# Reshaping a minibinder, variant by variant

The target is a type II toxin-antitoxin system prevent-host-death family antitoxin from Gemmatimonadota.

Target sequence (possibly a single domain): MDWSPDEMDRLERAIIDGSRVQLTRRGTEYVVIPRQIKSNGPIETVVGVTSTGDELSFNLPDLEQFVVLE

Starting binder: MEIKGIEYVGWKEELEAYVYKFDVVYKGKTYEVKAFVFRAKYEGEEFWIIAYKIKGYDDHLVNKAYGAKTPLEALLAVLDDIKEKAKKVLN

Predicted complex (target, then binder):
């Protein structure tokens, strides 16, 4: 997906607040506590912990959906 | 496919989730599943999220339940959906 400034602000806020987010990648839904955004060259990634306790990284352009949960 | 032996494991503070485990029986084999169940809210609507993994598999599986009063009720409400997703992973 193309990330708007508002979407990036919501992701950064979720990291600060420790909020869960729902992400979709290649048709798979993940519920993740995002921890940080890293740059890998021109590609930004979000690193987070899934709701089962696993650490995963997601390339932001590969995400198909982004929702902040309360 | 058959789900049996649902057991409450406990509350996991670092994930703020109720944890359950159960067995999935499929094609004569038994697989352990651990499920993490918690409340969520989006656009004013409250629901339960059931995040689960089959032991020995990397797949991350998620279902949602609406209207349940307890985490166990939420888990029970989505068992048929869990069976369908587990079948895809185990095939």
């Amino acid at each position: 997906m193309d990330w708007s400034p508002d979407e990036m602000d919501r992701l950064e806020r979720a990291i600060i607040d420790g909020s869960r987010v729902q992400l979709t990648r290649r048709g798979t839904e993940y519920v993740v506590i995002p921890r940080q955004i890293k740059s890998n060259g021109p590609i930004e990634t979000v690193v987070g912990v899934t709701s089962t306790g696993d650490e995963l990284s997601f390339n932001l352009p590969d995400l198909e959906q982004f929702v902040v949960l309360e | 496919m058959e789900i049996k032996g649902i057991e409450y494991v406990g509350w996991k503070e670092e994930l703020e989730a109720y944890v359950y485990k159960f067995d999935v029986v499929y094609k004569g084999k038994t697989y352990e599943v651990k499920a993490f169940v918690f409340r969520a809210k989006y656009e004013g609507e409250e629901f339960w999220i059931i995040a689960y993994k089959i032991k020995g598999y990397d797949d991350h599986l998620v279902n949602k339940a609406y209207g349940a009063k307890t985490p166990l009720e939420a888990l029970l409400a989505v068992l048929d959906d869990i069976k369908e997703k587990a079948k895809k992973v185990l095939n």

Structures and outcomes alike are computed, not measured, so every verdict on binding is a prediction from a modelled interface.

## 1. Glu16Arg

What does reversing the charge at binder position 16, in strand 3, do?

Prediction: Binding is predicted to be much stronger. Glu16 only grazes target Arg20, whereas Arg16 lies against it and hydrogen-bonds to the backbone of target Gly18. A backbone hydrogen bond also links position 16 to Arg20, and binder Ala51 meets target Ser51. These gains apparently outweigh the cost of bringing like charges together. This variant becomes the working design.

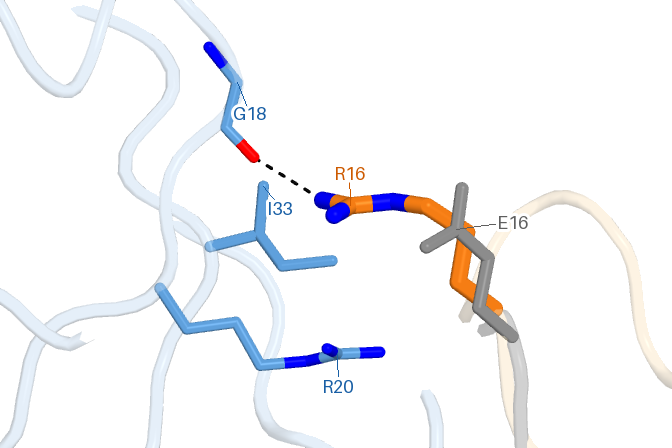
Glu16Arg beside target Gly18, Arg20 and Ile33, with the old side chain gray, the new one orange and target residues blue. Dashes in these pictures mark polar contacts in a single prediction; the text counts only contacts that most of the models share.

## 2. Phe36Tyr + Phe38Tyr

What if both phenylalanines in binder strand 4 gain a hydroxyl?

Prediction: The pair is predicted to destabilize the complex and is dropped. Tyr36 keeps the old contacts with target Ser51 and Thr52. Tyr38 stays against target Arg20 and Ser51 and hydrogen-bonds to the serine, but leaves target Val31. Binder Val62 also loses Val31, and binder Ala51 loses Ser51. The polar bond may not repay the lost packing.

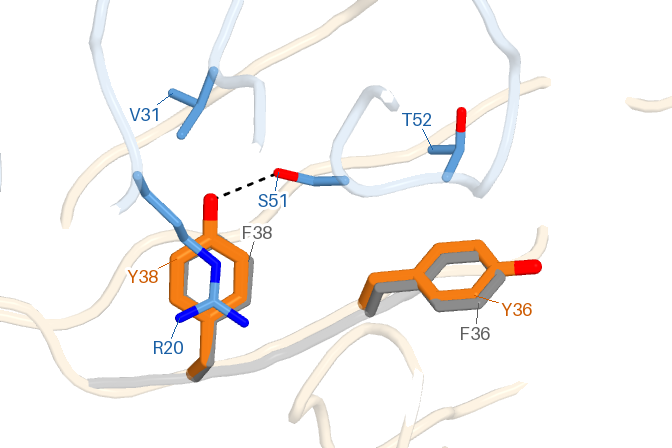
Phe36Tyr + Phe38Tyr with target Arg20, Val31, Ser51 and Thr52.

## 3. Lys64Arg

How does arginine compare with lysine in binder strand 6?

Prediction: Modelled binding is essentially unchanged. Arg64 preserves the hydrogen bond to target Gln22 and adds a salt bridge to target Glu29, whose value may be offset by the cost of shedding water. Lys64 stays.

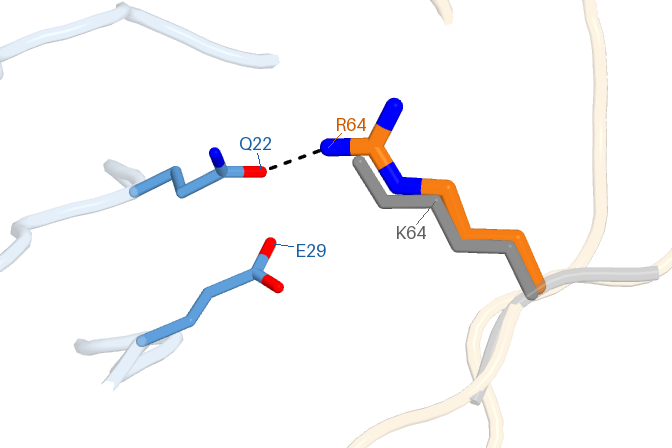
Lys64Arg with target Gln22 and Glu29.

## 4. Tyr52Arg

What happens when a charge replaces a ring in binder strand 5?

Prediction: The modelled interaction gets weaker, so Tyr52 is retained. Either side chain only skims target Thr52, but binder His60 loses contact with target Thr50. The effect may be indirect, with tyrosine helping to position the binding surface.

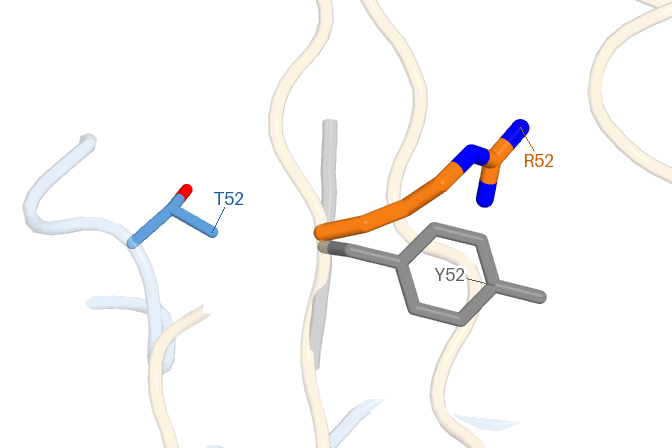
Binder Tyr52Arg near target Thr52.

## 5. Leu15Met + Phe36Ala

How does the binder fare with a flexible side chain at loop position 15 and a small one in strand 4?

Prediction: The calculation disfavors this variant, and neither substitution is kept. Met15 retains the backbone hydrogen bond to target Arg20 and contact with Thr52, while trading target Gly53 for Ser51. Ala36 reaches Ser51 but no longer Thr52. Binder Ala51 and His60 lose target Ser51 and Thr50, respectively. Sparser packing around this stretch is a plausible cause, though neither substitution can be singled out.

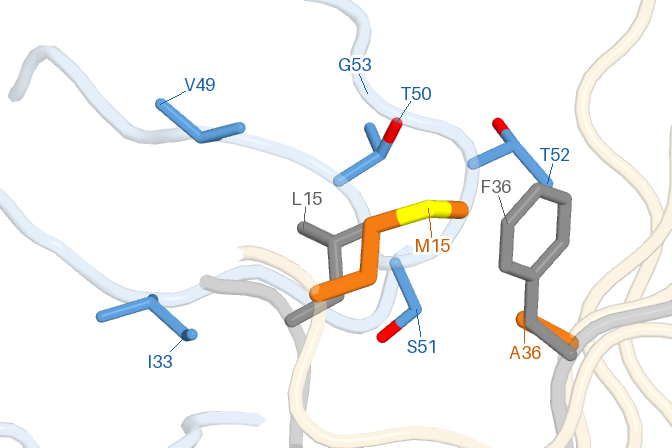
Leu15Met + Phe36Ala with target Ile33 and Val49 through Gly53.

## 6. Phe36Tyr

What does tyrosine at binder position 36 do alone?

Prediction: Computed binding stays about the same, and Phe36 remains. Both rings rest against target Ser51 and Thr52. This suggests that the penalty in variant 2 comes from Phe38Tyr, alone or in combination.

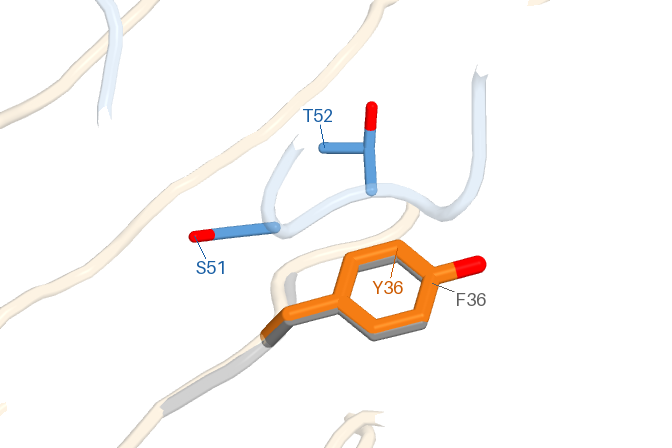
Phe36Tyr with target Ser51 and Thr52.

## 7. Phe36His + Lys41Val

What follows from placing a polar ring and a branched side chain in binder strand 4?

Prediction: Predicted binding is reduced, and the pair is set aside. His36 still touches target Ser51 and Thr52. Val41 keeps the backbone-to-backbone hydrogen bond with target Glu70 and now also leans against that residue. Binder Ala51 loses Ser51, but these small differences do not clearly explain the result.

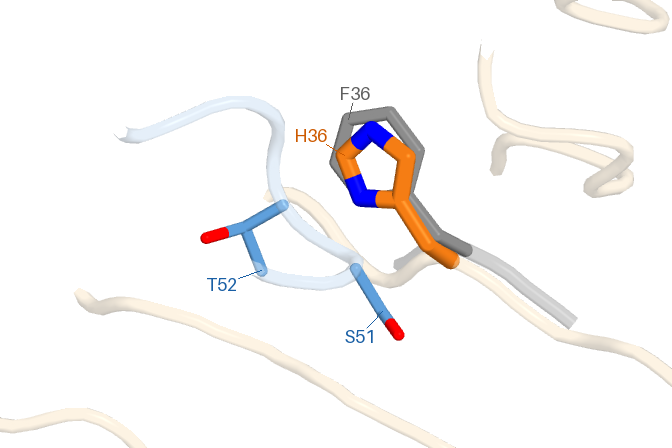
The Phe36His substitution with target Ser51 and Thr52.

## 8. Leu15Trp

How does a bulky aromatic group affect binder loop position 15?

Prediction: Tryptophan is predicted to stabilize the complex. Leu15 contacts target Thr52 and Gly53; Trp15 instead spreads across target Arg20, Val31, Val32, Ile33, Thr50 and Ser51, keeping the backbone hydrogen bond to Arg20. Its broad ring probably suits this partly hydrophobic surface.

Nearby, binder Lys12 gains a hydrogen bond to the Ser51 backbone, while binder Glu14 meets Ile33 and forms a salt bridge with target Arg35. In exchange, binder Arg16 loses its backbone bond to Arg20, and binder Phe38 and Ile49 leave Ser51 and Val31, respectively. Trp15 joins Arg16 in the working design.

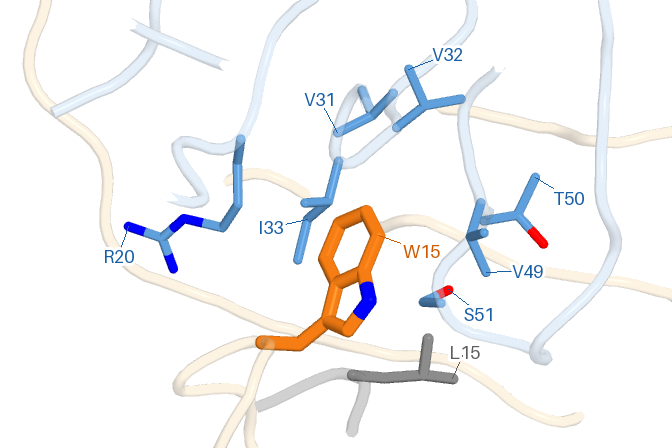
Leu15Trp with target Arg20, Val31 through Ile33, and Val49 through Ser51.

## 9. Lys41Arg

Does the choice of positive side chain matter at position 41 in binder strand 4?

Prediction: The calculation shows no real preference. Arg41 adds a salt bridge to target Glu70 alongside the existing backbone-to-backbone hydrogen bond. As at position 64, an extra charge pair brings no clear predicted benefit. Lys41 is kept.

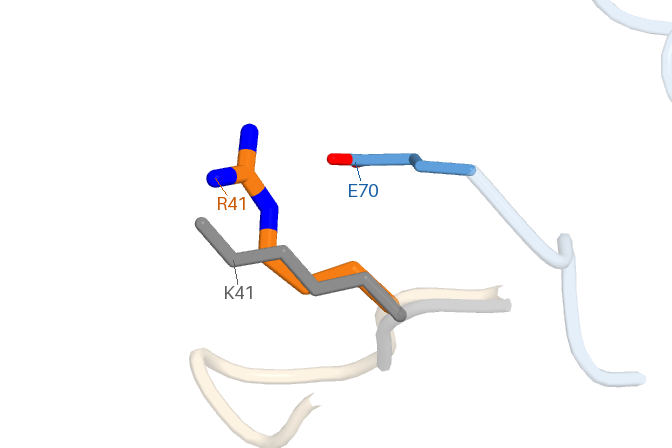
Lys41Arg with target Glu70.

## 10. Lys87Glu

What is the effect of a charge reversal in the binder's helix?

Prediction: The modelled interaction holds roughly level. Neither residue makes lasting contact with the target, which probably explains the indifference. The working design keeps Lys87.

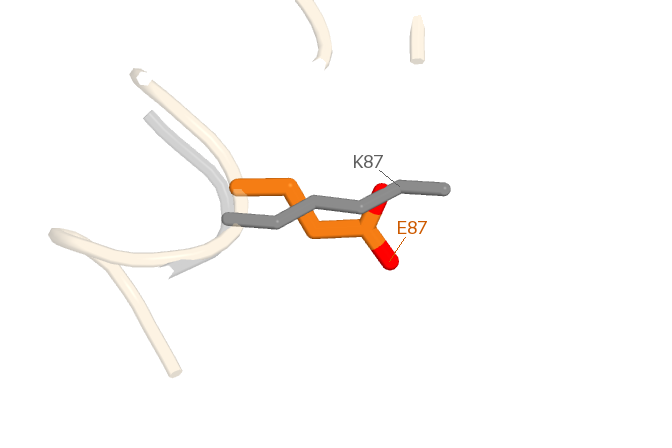
Lys87Glu, with no target residue close enough to draw.

## 11. Trp15Tyr

How does a smaller aromatic ring perform at binder position 15?

Prediction: Predicted binding is far weaker. Tyr15 keeps the backbone bond to target Arg20 but abandons tryptophan's broad patch for target Thr52 and Gly53, much like leucine. The contacts that binder Lys12 and Glu14 gain in variant 8 disappear, while those lost by Arg16, Phe38 and Ile49 return. Tryptophan's size and shape seem to matter more than aromaticity alone, and Trp15 stays.

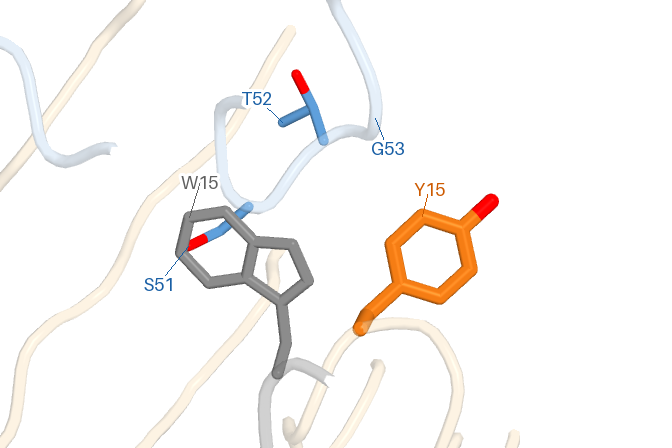
Trp15Tyr with target Ser51, Thr52 and Gly53, the old binder overlaid on the new pose.

## 12. Phe36His

What does histidine at binder position 36 do as a single substitution?

Prediction: Little changes in computed binding, so Phe36 is retained. His36 maintains contact with target Ser51 and Thr52 and hydrogen-bonds to the serine's backbone and side chain, while binder Arg16 stops resting against target Arg20. This casts suspicion on Lys41Val in variant 7, although the working design has since gained Trp15.

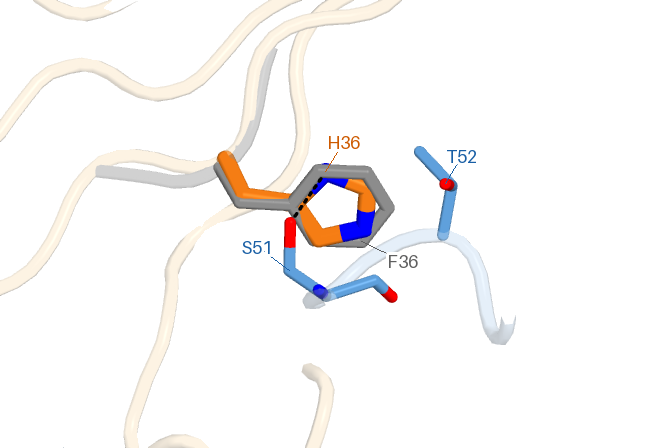
Phe36His with target Ser51 and Thr52.

## 13. Ile49Lys

What if a hydrophobic residue in binder strand 5 becomes charged?

Prediction: Lysine is disfavored by the calculation, and Ile49 remains. Lys49 keeps isoleucine's contact with target Leu69, reaches target Val31 and hydrogen-bonds to target Gln22. Despite further gains elsewhere, binder Lys64 loses its own bond to Gln22 and the salt bridge it now makes with target Glu29. The lysines may compete for one polar site, and a charge may sit poorly beside hydrophobic neighbors.

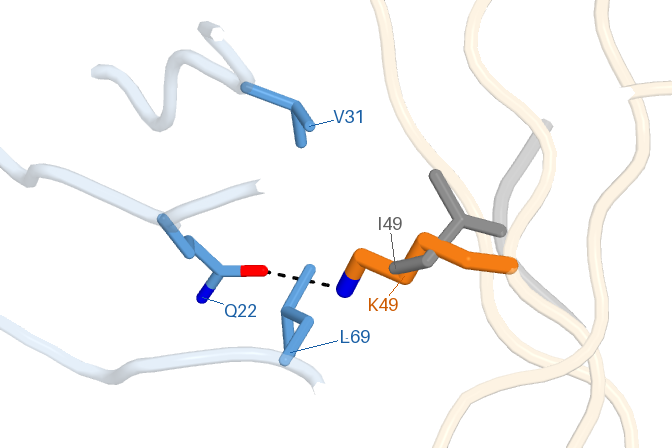
Ile49Lys with target Gln22, Val31 and Leu69.

## 14. Tyr42Phe

What does removing the hydroxyl at position 42 in binder strand 4 do?

Prediction: Binding is predicted to be about equal. Both rings lie against target Val67, so the hydroxyl appears to contribute little. The substitution is not adopted.

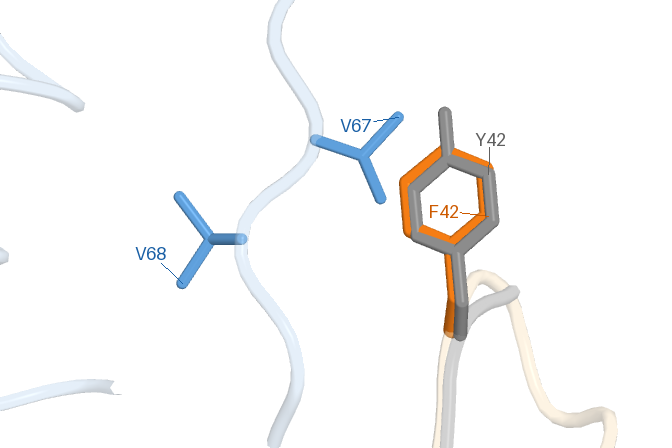
Tyr42Phe with target Val67 and Val68.

## 15. Ala40Pro

How does binder strand 4 respond to proline?

Prediction: The substitution is predicted to destabilize the complex greatly. Ala40 sits against target Leu69, which Pro40 hardly reaches. Binder Arg39 loses a backbone hydrogen bond to target Arg20, and binder Lys41 loses its backbone pairing with target Glu70. Binder Arg16 also loses packing against Arg20, though binder Val62 gains target Glu29. Proline has a constrained backbone and no amide hydrogen, so it probably distorts the strand. Ala40 stays.

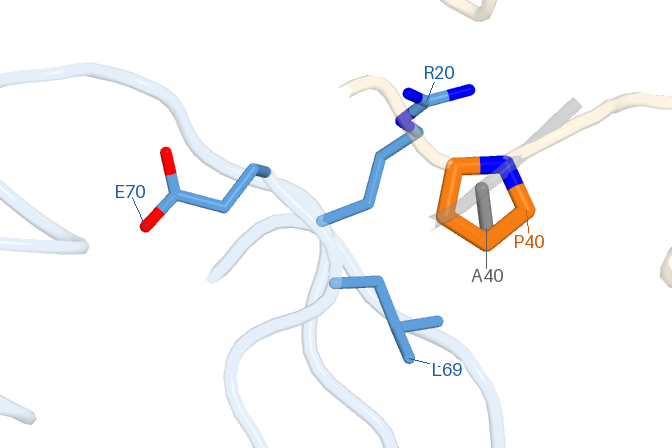
Ala40Pro with target Arg20, Leu69 and Glu70.

## 16. Glu14Lys

What happens when binder loop position 14 turns from negative to positive?

Prediction: Modelled binding hardly moves, and Glu14 is kept. Lys14 gives up the salt bridge to target Arg35 and most contact with target Ile33, and several other contacts lapse. New hydrogen bonds may compensate: binder Trp15 bonds to the backbones of target Val49 and Thr50, and binder Arg16 regains its backbone bond to target Arg20.

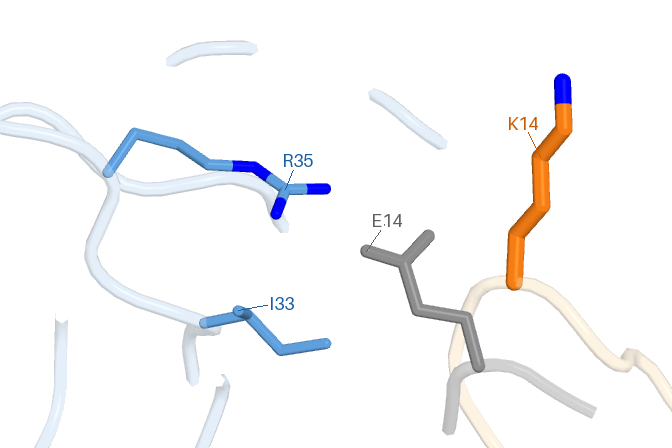
Glu14Lys with target Ile33 and Arg35.

## 17. Glu13Lys + Tyr42Val

What comes of pairing a charge reversal in the binder's loop with a smaller side chain in strand 4?

Prediction: The modelled interaction gets stronger. Val42 keeps tyrosine's contact with target Val67 and adds target Leu69, which binder Phe47 releases. Position 13 has no persistent target contact before or after. Valine may fit this hydrophobic patch well, and lysine may act through longer-range electrostatics, but their contributions cannot be separated. Both enter the working design.

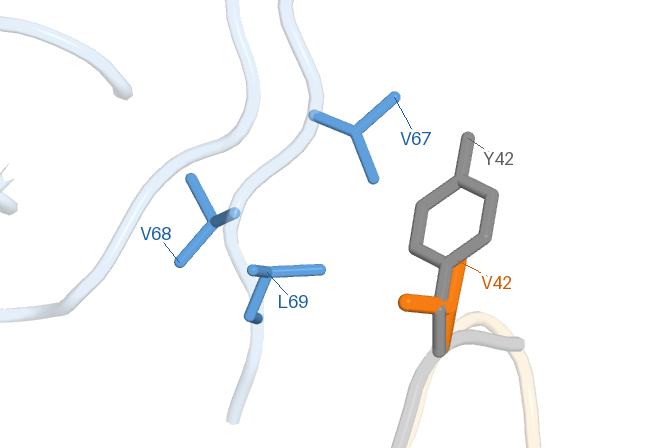
The Tyr42Val substitution with target Val67, Val68 and Leu69.

## 18. Trp15Tyr

How does tyrosine at binder position 15 fare alongside Lys13 and Val42?

Prediction: Predicted binding is sharply reduced. Tyr15 retains the backbone bond to target Arg20 but exchanges tryptophan's wide footprint for target Thr52. Binder Lys12 and Arg39 lose their hydrogen bonds, and binder Phe38 leaves target Leu69. A salt bridge from binder Lys53 to target Asp54 and contact between binder His60 and target Tyr30 apparently cannot compensate. Trp15 is retained.

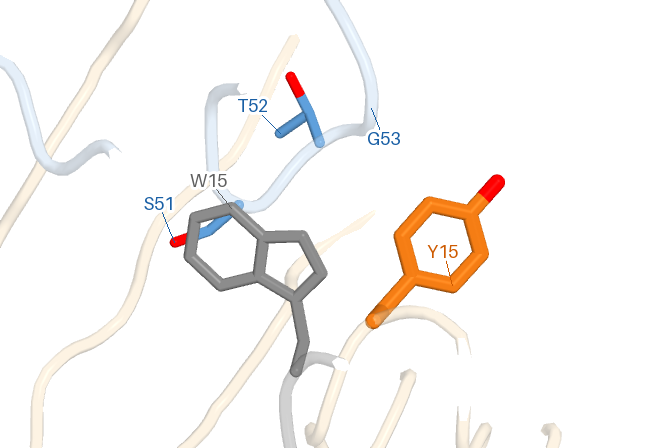
Trp15Tyr with target Ser51, Thr52 and Gly53, the old binder superimposed on the new pose.

## The final design and what the target wants

The best design overall is variant 17, carrying Glu13Lys + Leu15Trp + Glu16Arg + Tyr42Val. Its predicted binding is far stronger than the starting binder's, and its interface is modelled with confidence.

Final sequence: MEIKGIEYVGWKKEWRAYVYKFDVVYKGKTYEVKAFVFRAKVEGEEFWIIAYKIKGYDDHLVNKAYGAKTPLEALLAVLDDIKEKAKKVLN

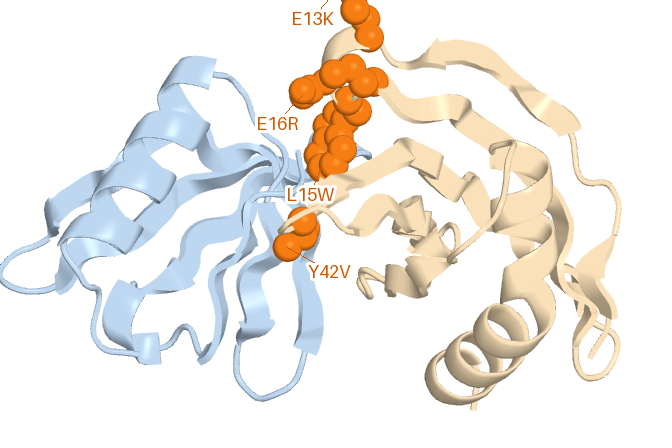
The whole final complex, with the target pale blue, the binder pale orange and side chains that differ from the start as orange spheres.

The predictions most clearly favor tryptophan at binder position 15, covering target Val31 through Ile33 and reaching Thr50 and Ser51, and arginine at position 16, engaging target Gly18 and Arg20.

Along binder strand 4, they accept a ring at position 36 against target Ser51 and Thr52, with phenylalanine, tyrosine and histidine performing similarly, and appear to prefer phenylalanine to tyrosine at 38. They favor alanine over proline at 40, where the flanking residues make backbone hydrogen bonds to target Arg20 and Glu70. Hydrophobic side chains at binder positions 42 and 49 suit the patch around target Val67 and Leu69, although Val42 is tested only with Lys13. Either lysine or arginine at binder position 64 can hydrogen-bond to target Gln22.

The predictions disfavor tyrosine at binder position 15, proline at 40, lysine at 49 and arginine at 52. Extra salt bridges from positions 41 and 64 earn little. Overall, they favor broad, well-fitted packing supported by backbone hydrogen bonds.